User: How does a small helical protein grip a surface that mixes greasy side chains, exposed loop backbone and charges? The target is a SnoaL-like domain-containing protein from Alphaproteobacteria, and the binder is an 85-residue minibinder.

Target: MPLVAAGGAQAMAPPALDMFCTLFYRQKQVRAAFERYVAADYIQHSNGMAQGREAAIKVLEPMFARPEFLINPVSTINQGALSIVILDVRVGTGIRAAVMDIFRWQDGLIREHWDLKQELTADQAATYFDRLRP

Starting binder: SEEEKDKEEKKAMIAVFDGGGMPQLYDRVLADESLSLEEKHAKVKSEIEKAKKFWQFVFGKDDEVVNAEFDKIFKSVDEKFAKLQ

Computed backbone of the complex, before any changes:
Amino acid sequence: MPLVAAGGAQAMAPPALDMFCTLFYRQKQVRAAFERYVAADYIQHSNGMAQGREAAIKVLEPMFARPEFLINPVSTINQGALSIVILDVRVGTGIRAAVMDIFRWQDGLIREHWDLKQELTADQAATYFDRLRP
Amino acid sequence: SEEEKDKEEKKAMIAVFDGGGMPQLYDRVLADESLSLEEKHAKVKSEIEKAKKFWQFVFGKDDEVVNAEFDKIFKSVDEKFAKLQ
Repeated sequence: MPLVAAGGAQAMAPPALDMFCTLFYRQKQVRAAFERYVAADYIQHSNGMAQGREAAIKVLEPMFARPEFLINPVSTINQGALSIVILDVRVGTGIRAAVMDIFRWQDGLIREHWDLKQELTADQAATYFDRLRP
Repeated sequence: SEEEKDKEEKKAMIAVFDGGGMPQLYDRVLADESLSLEEKHAKVKSEIEKAKKFWQFVFGKDDEVVNAEFDKIFKSVDEKFAKLQ
């Protein structure tokens, strides 16, 4: 049973996702990450964002550059063409959230994005991510 | 001032939504023949409310720039739908 070699899985290989997460989340190199791994006409489902790669870069690059905006990958989950990146997000001293960025991959590129957010109280945040790590 | 530069940066990021995202939202909703004009108006406002919540997450729930920019967007939506009557 050749589940390891399924064609869609090749476009979703862990090295591509890992490198995207490193460039985009850990290094905050928004333009470099998007120009390399995101389709120019990718579809954005997140509220508050315009469509297309360039529109996203124009918003996200200055947003990620803000010192109060901290975004830390916790773990990933992959199934077929879909990846979920689970993120610990902090904005200043006031907002802590668990965020799930959901990406659809095709031909080595992200073609679509959704996200889900749950704001966390301090009590929730203390243990929330503990069992989300692999 | 640093405060004025901060406010202008916030306005510029929200302007990407207003200049690009709003026309896309209008095109999608107005093309939906399953909705009455009243339903289209409500749907656009519901989507803008979600967008406002995203920017409130990014900049804070009481951020004056977010509130002011979205007040303008809501007003422009009401004016647009009034003209479609």

Expert: It has to cover the nonpolar patches while giving buried polar groups a partner. Binder helix 1 lies along the target's helical A55, V59, P62 and M63, with D6 and E9 forming salt bridges to target R66. Binder helix 2 meets the target loop around N47 and G48 and reaches strand residues including A97 and K117. Every structure and outcome here is computed, not measured.

User: The first round makes K50->F in the starting design, our running best. Is that harmful or helpful to the complex?

Expert: Harmful, by prediction. Binder position 50, on helix 2, rests against target N47 as either lysine or phenylalanine, but the binder's F54 loses touch with N47. The rigid ring may crowd its neighbour beside this polar loop. K50 stays.

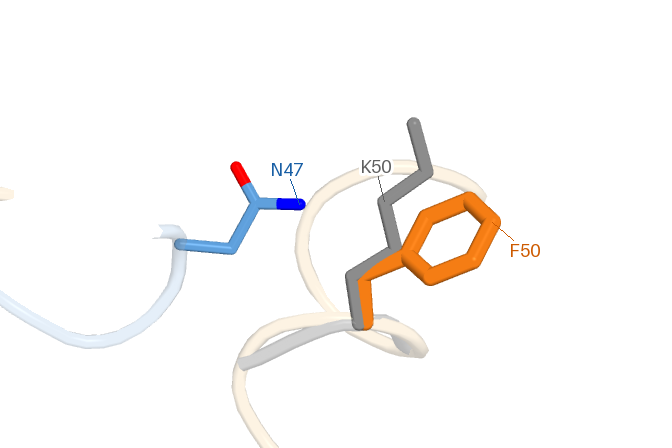
K50->F beside target N47, with the old side chain gray, the new one orange and target residues blue. Here and below, any dashes link polar atoms that lie close in one sampled model; the discussion ignores those that don't recur across predictions.

User: What is the impact of F57->K on binding strength?

Expert: Predicted strength drops sharply, and the binder has no reliable placement. Its F57, on helix 2, lies against target V89, I95, A97, K117 and E119. Lysine probably covers that partly nonpolar surface poorly, and it brings a positive charge toward K117. The mutation is discarded.

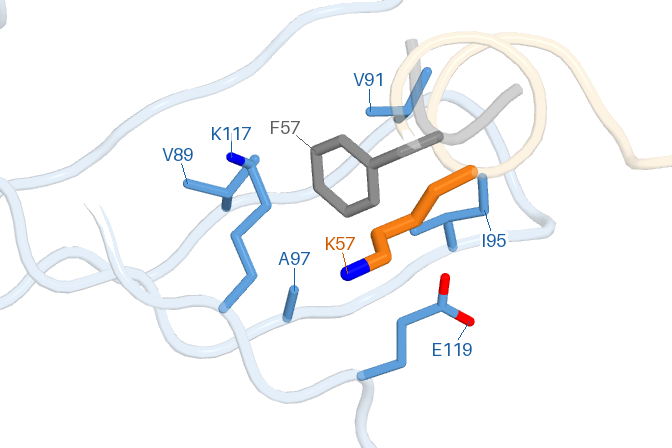
F57->K overlaid on the earlier pose, among target V89, V91, I95, A97, K117 and E119.

User: Tighter or looser binding after A51->G/Q56->L?

Expert: Much looser in the model. Before and after, these helix 2 positions only graze the target, 51 at N47 and G48, and 56 at I95. Binder V16 gains target K58, but binder F54 loses N47 and W55 loses M63. Glycine may destabilize the helix, though the two mutations cannot be separated. Neither is kept.

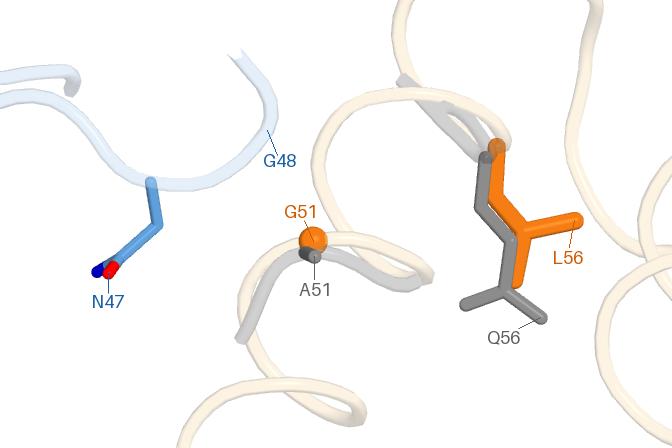
A51->G/Q56->L with target N47 and G48.

User: True or false: M13->Q/Q24->H makes the binder weaker.

Expert: True, it is predicted to be far weaker. On helix 1, M13 nestles against target P62 and M63; glutamine keeps P62 and hydrogen-bonds to the V59 backbone, but gives up M63. Binder Q24 hydrogen-bonds to the backbone of target Q51, whereas histidine finds no lasting partner. The salt bridge from binder E9 to R66 also goes. Either mutation could be responsible, and both are dropped.

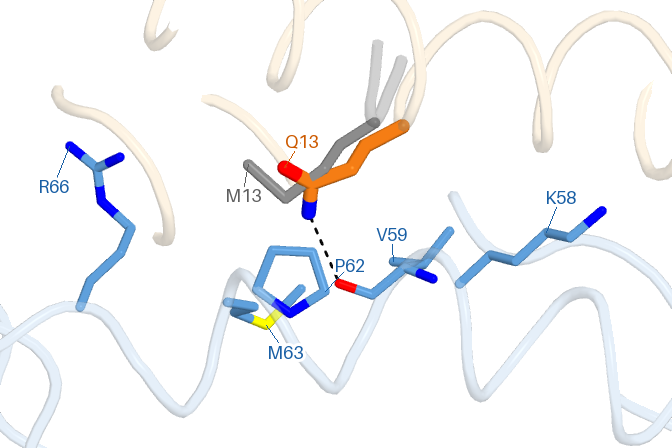
M13->Q with target K58, V59, P62, M63 and R66.

User: Does D6->Y/Q56->M harm or help the complex?

Expert: It does large predicted harm. Tyrosine on helix 1 leans on target R66 and hydrogen-bonds to it, but cannot supply aspartate's salt bridge. Binder position 56 still only brushes I95. Lost charge pairing is a plausible cause, although D6->Y is not tested alone. The running best stands.

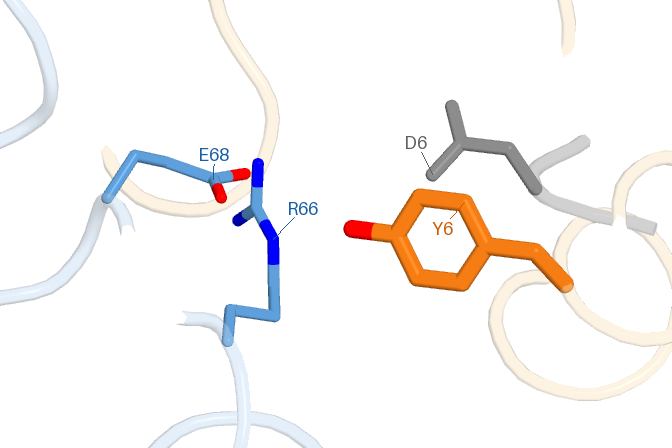
D6->Y near target R66 and E68.

User: How does K10->W affect binding strength?

Expert: Computed strength falls steeply. Binder K10, on helix 1, puts a positive charge near target R66, and tryptophan removes that repulsion while hardly touching the arginine. The backbone of binder V58 gains a hydrogen bond to R66, but D6 and E9 both lose their salt bridges to it. The bulky ring seems to disturb that arrangement, so K10 remains.

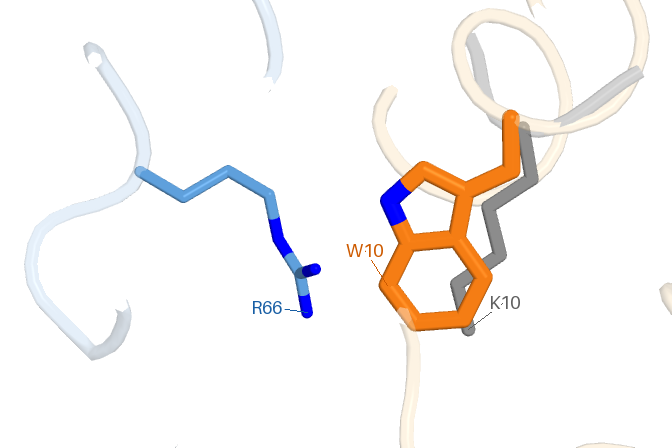
K10->W next to target R66.

User: Is binding tighter or looser with K50->A/F57->K?

Expert: Far looser, as modelled, with no dependable pose. The mutations remove the side chain that meets target N47 and the ring that covers the strands. F57->K does comparable damage alone, so this round says little about alanine at 50. Neither carries forward.

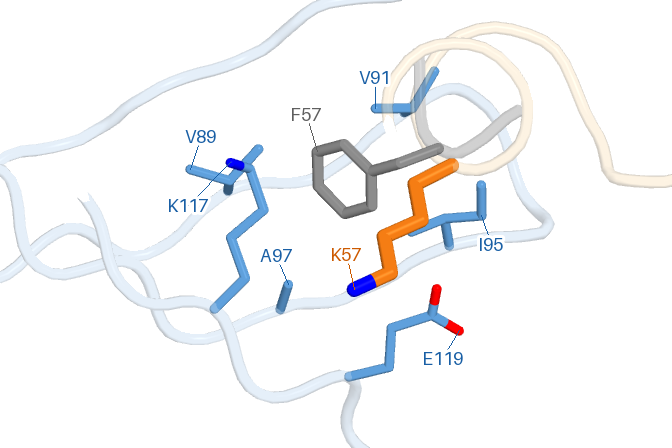
F57->K superimposed on the earlier pose, with target V89, V91, I95, A97, K117 and E119.

User: True or false: W55->T weakens binding.

Expert: True, and the predicted loss is large. Binder W55, on helix 2, hydrogen-bonds to the backbone of target G48 while its ring lies against V59 and M63. Threonine is probably too short to span the loop and helix this way, and the model finds no trustworthy placement. W55 is retained.

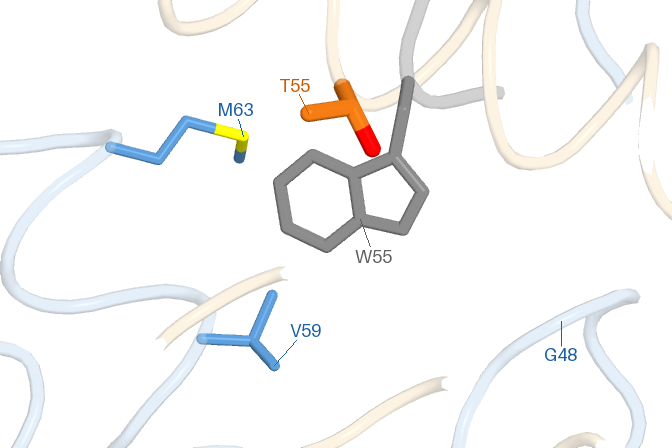
W55->T with target G48, V59 and M63.

User: Is M13->Y helpful or harmful?

Expert: Very harmful, the prediction says. Methionine can bend to fit target P62 and M63, whereas tyrosine brings a stiff ring and a hydroxyl that needs a partner. Poor fit is a reasonable guess, but the pose is too uncertain to show it. M13 stays.

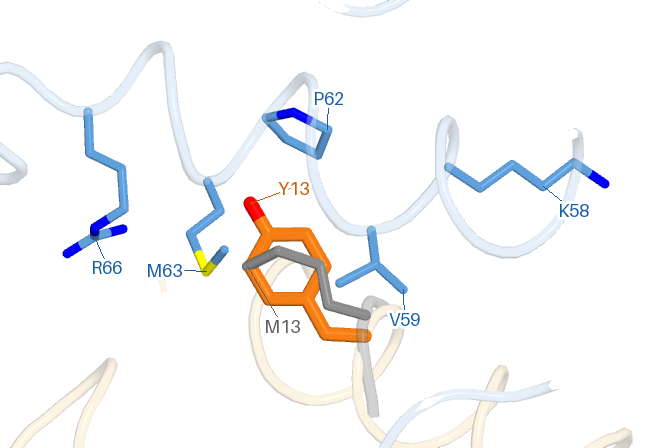
M13->Y facing target K58, V59, P62, M63 and R66.

User: What does F54->N do to binding strength?

Expert: Predicted strength increases. On helix 2, phenylalanine lies over target N47, G48 and M49 without hydrogen bonding. Asparagine bonds to the N47 backbone and to target K117, and binder F17 gains contact with M49. A small amide appears to suit this loop's exposed polar groups better than a ring does. This variant becomes the running best.

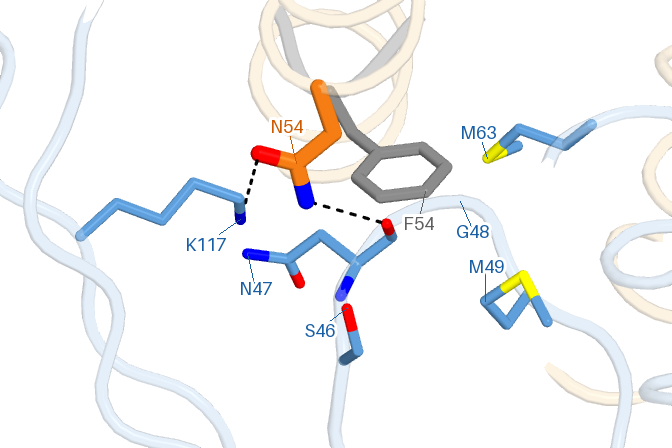
F54->N among target S46, N47, G48, M49, M63 and K117.

User: Tighter or looser after N54->V/Q56->H?

Expert: Much looser, by prediction. Valine touches target N47, but its side chain cannot make asparagine's hydrogen bonds. Histidine skims I95, where glutamine has no stable contact, while binder F17 loses M49 and W55 loses M63. This fits a preference for a polar residue at 54, though H56 may share the blame. Both are rejected.

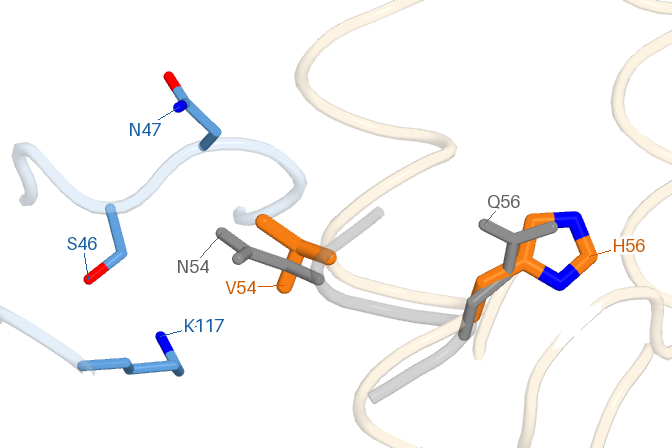
N54->V/Q56->H with target S46, N47 and K117.

User: True or false: G20->V/K61->P gives a weaker binder.

Expert: False, it is predicted to be stronger. Binder G20, on helix 1, scarcely reaches target A50, and valine settles against it. Position 61 is in a binder loop and has no persistent target contact as lysine or proline. Binder N54 gains close contact with N47, while F17 loses M49. Valine may fill a gap and proline may stiffen the loop, but neither can be credited alone. Both join N54 in the running best.

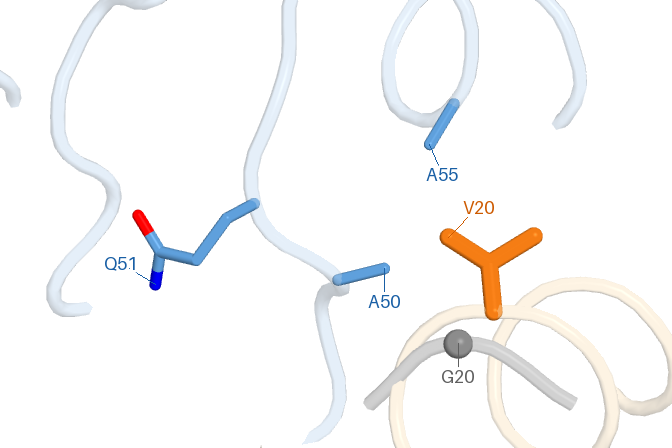
G20->V with target A50, Q51 and A55.

User: Would G21->S/Q24->P help or harm the complex?

Expert: The model shows severe harm. On helix 1, G21 grazes target A50, and serine adds only faint contact with M49 and Q51. Proline loses Q24's hydrogen bond to the Q51 backbone and may distort the helix. Binder V20 gains A55, but W55 loses M63. Both variants lacking Q24 fare badly, although each carries another mutation. The pair is dropped.

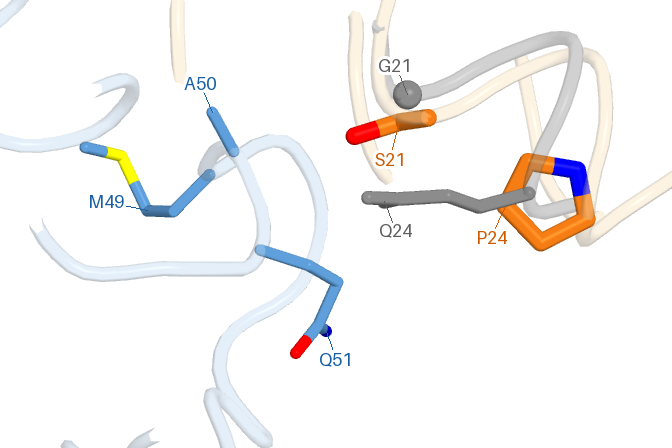
G21->S/Q24->P beside target M49, A50 and Q51.

User: What is the effect of A51->Q/F57->D on binding strength?

Expert: A large computed decrease, with no credible pose. Glutamine adds bulk where binder A51 lightly meets target N47 and G48. Aspartate removes the ring that, in the running best, lies against target A97 and K117, and places a negative charge near E119. Either could matter, and neither is kept.

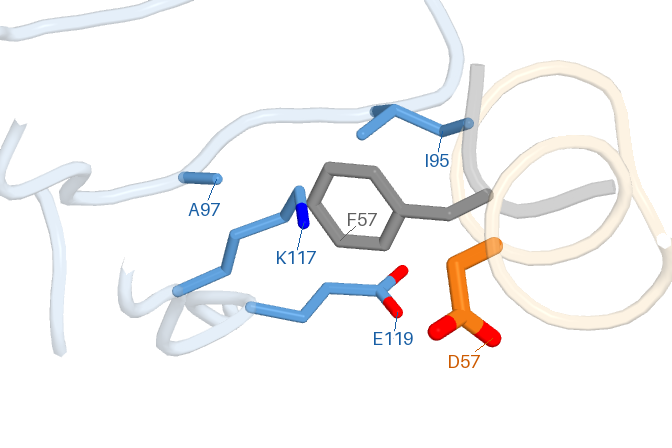
F57->D laid over the earlier pose, with target I95, A97, K117 and E119.

User: Does M13->F make binding tighter or looser?

Expert: Far looser in the prediction. Phenylalanine keeps methionine's current contacts with target V59, P62 and M63 and adds R66. Binder F59 gains M63, while E9 loses P62. The contacts do not readily explain so large a drop. Together with tyrosine, the result suggests that this spot accommodates a flexible chain better than a ring. M13 remains.

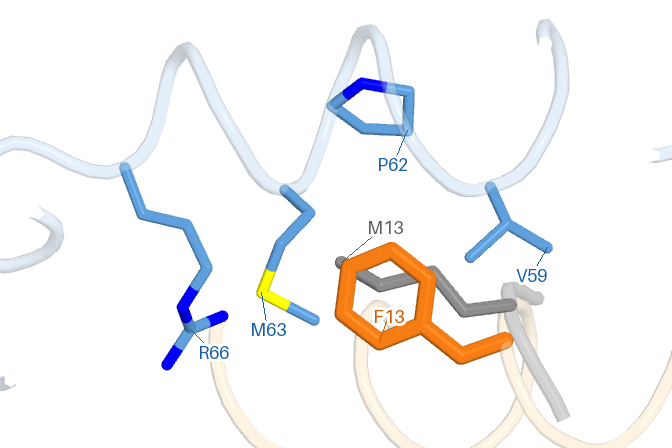
M13->F against target V59, P62, M63 and R66.

User: True or false: F57->N leaves the binder weaker.

Expert: True, much weaker by prediction. Asparagine still meets target K117 but loses A97. Positive, negative and neutral polar replacements have all fared badly here, the negative one in a pair, which suggests that the strands need a broad nonpolar face. F57 stays.

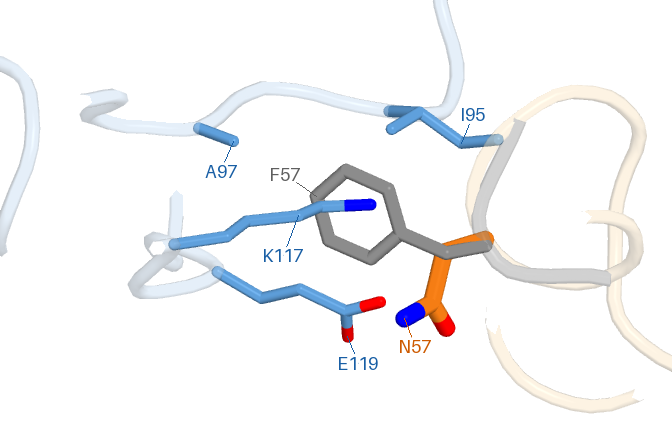
F57->N with target I95, A97, K117 and E119.

User: Is K50->Q harmful or helpful?

Expert: Neither; it is predicted to be roughly neutral. Glutamine rests against target N47 just as lysine does, so the charge seems dispensable. Given the earlier phenylalanine result, a flexible polar chain may be what counts. The running best keeps K50.

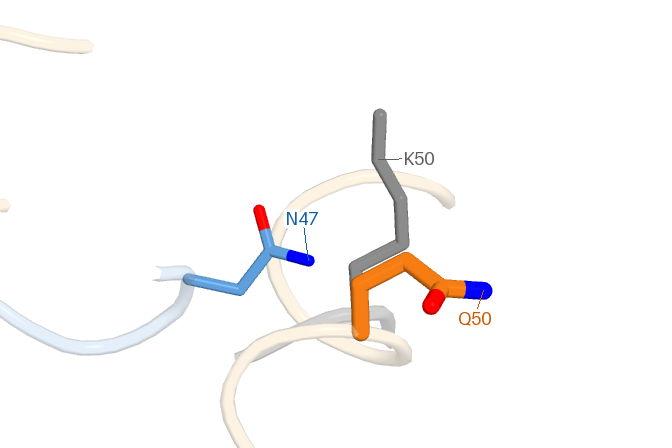
K50->Q beside target N47.

User: How does binding strength respond to E9->I?

Expert: It is predicted to decrease. Binder E9, on helix 1, lies against target P62 and forms a salt bridge with R66. Isoleucine loses the bridge and only skims P62, and binder W55 loses M63. Glutamate's reach and charge both seem useful, so it stays.

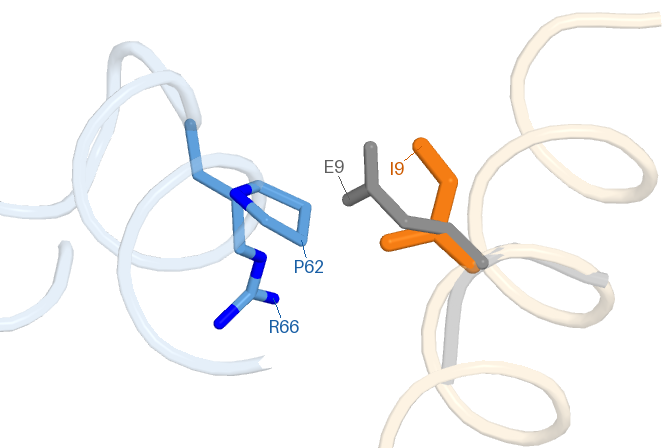
E9->I near target P62 and R66.

User: Which design comes out best overall?

Expert: The one carrying G20->V/F54->N/K61->P. It is predicted to bind far better than the start, with a confidently modelled interface. There, N54 retains its hydrogen bond to the target's N47 backbone, though the one to K117 is no longer seen.

Final binder: SEEEKDKEEKKAMIAVFDGVGMPQLYDRVLADESLSLEEKHAKVKSEIEKAKKNWQFVFGPDDEVVNAEFDKIFKSVDEKFAKLQ

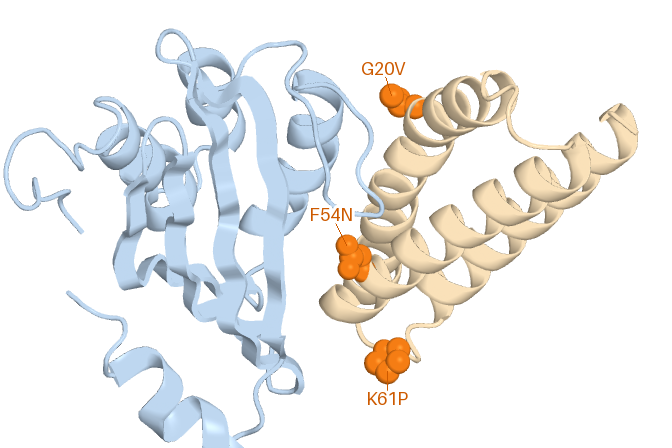
The whole final complex, with the target pale blue, the binder pale orange and side chains that differ from the start as orange spheres.

User: So what does this target want from a binder?

Expert: The predictions favor a nonpolar core with well-placed polar partners around it. On the binder, that means flexible M13 against target V59, P62 and M63, W55 linking that helix to the G48 backbone, and aromatic F57 over A97 and K117. The target loop favors a small amide at binder 54 and accepts lysine or glutamine at 50. Acidic D6 and E9 pair with target R66, and Q24 bonds to the Q51 backbone, though the evidence for D6 and Q24 comes from paired mutations. V20 against target A50 and P61 in the binder loop are supported only together.

The predictions argue against rings at binder 10, 13 and 50, a small residue at 55, polar or charged residues at 57, and mutations that break the salt bridges to target R66.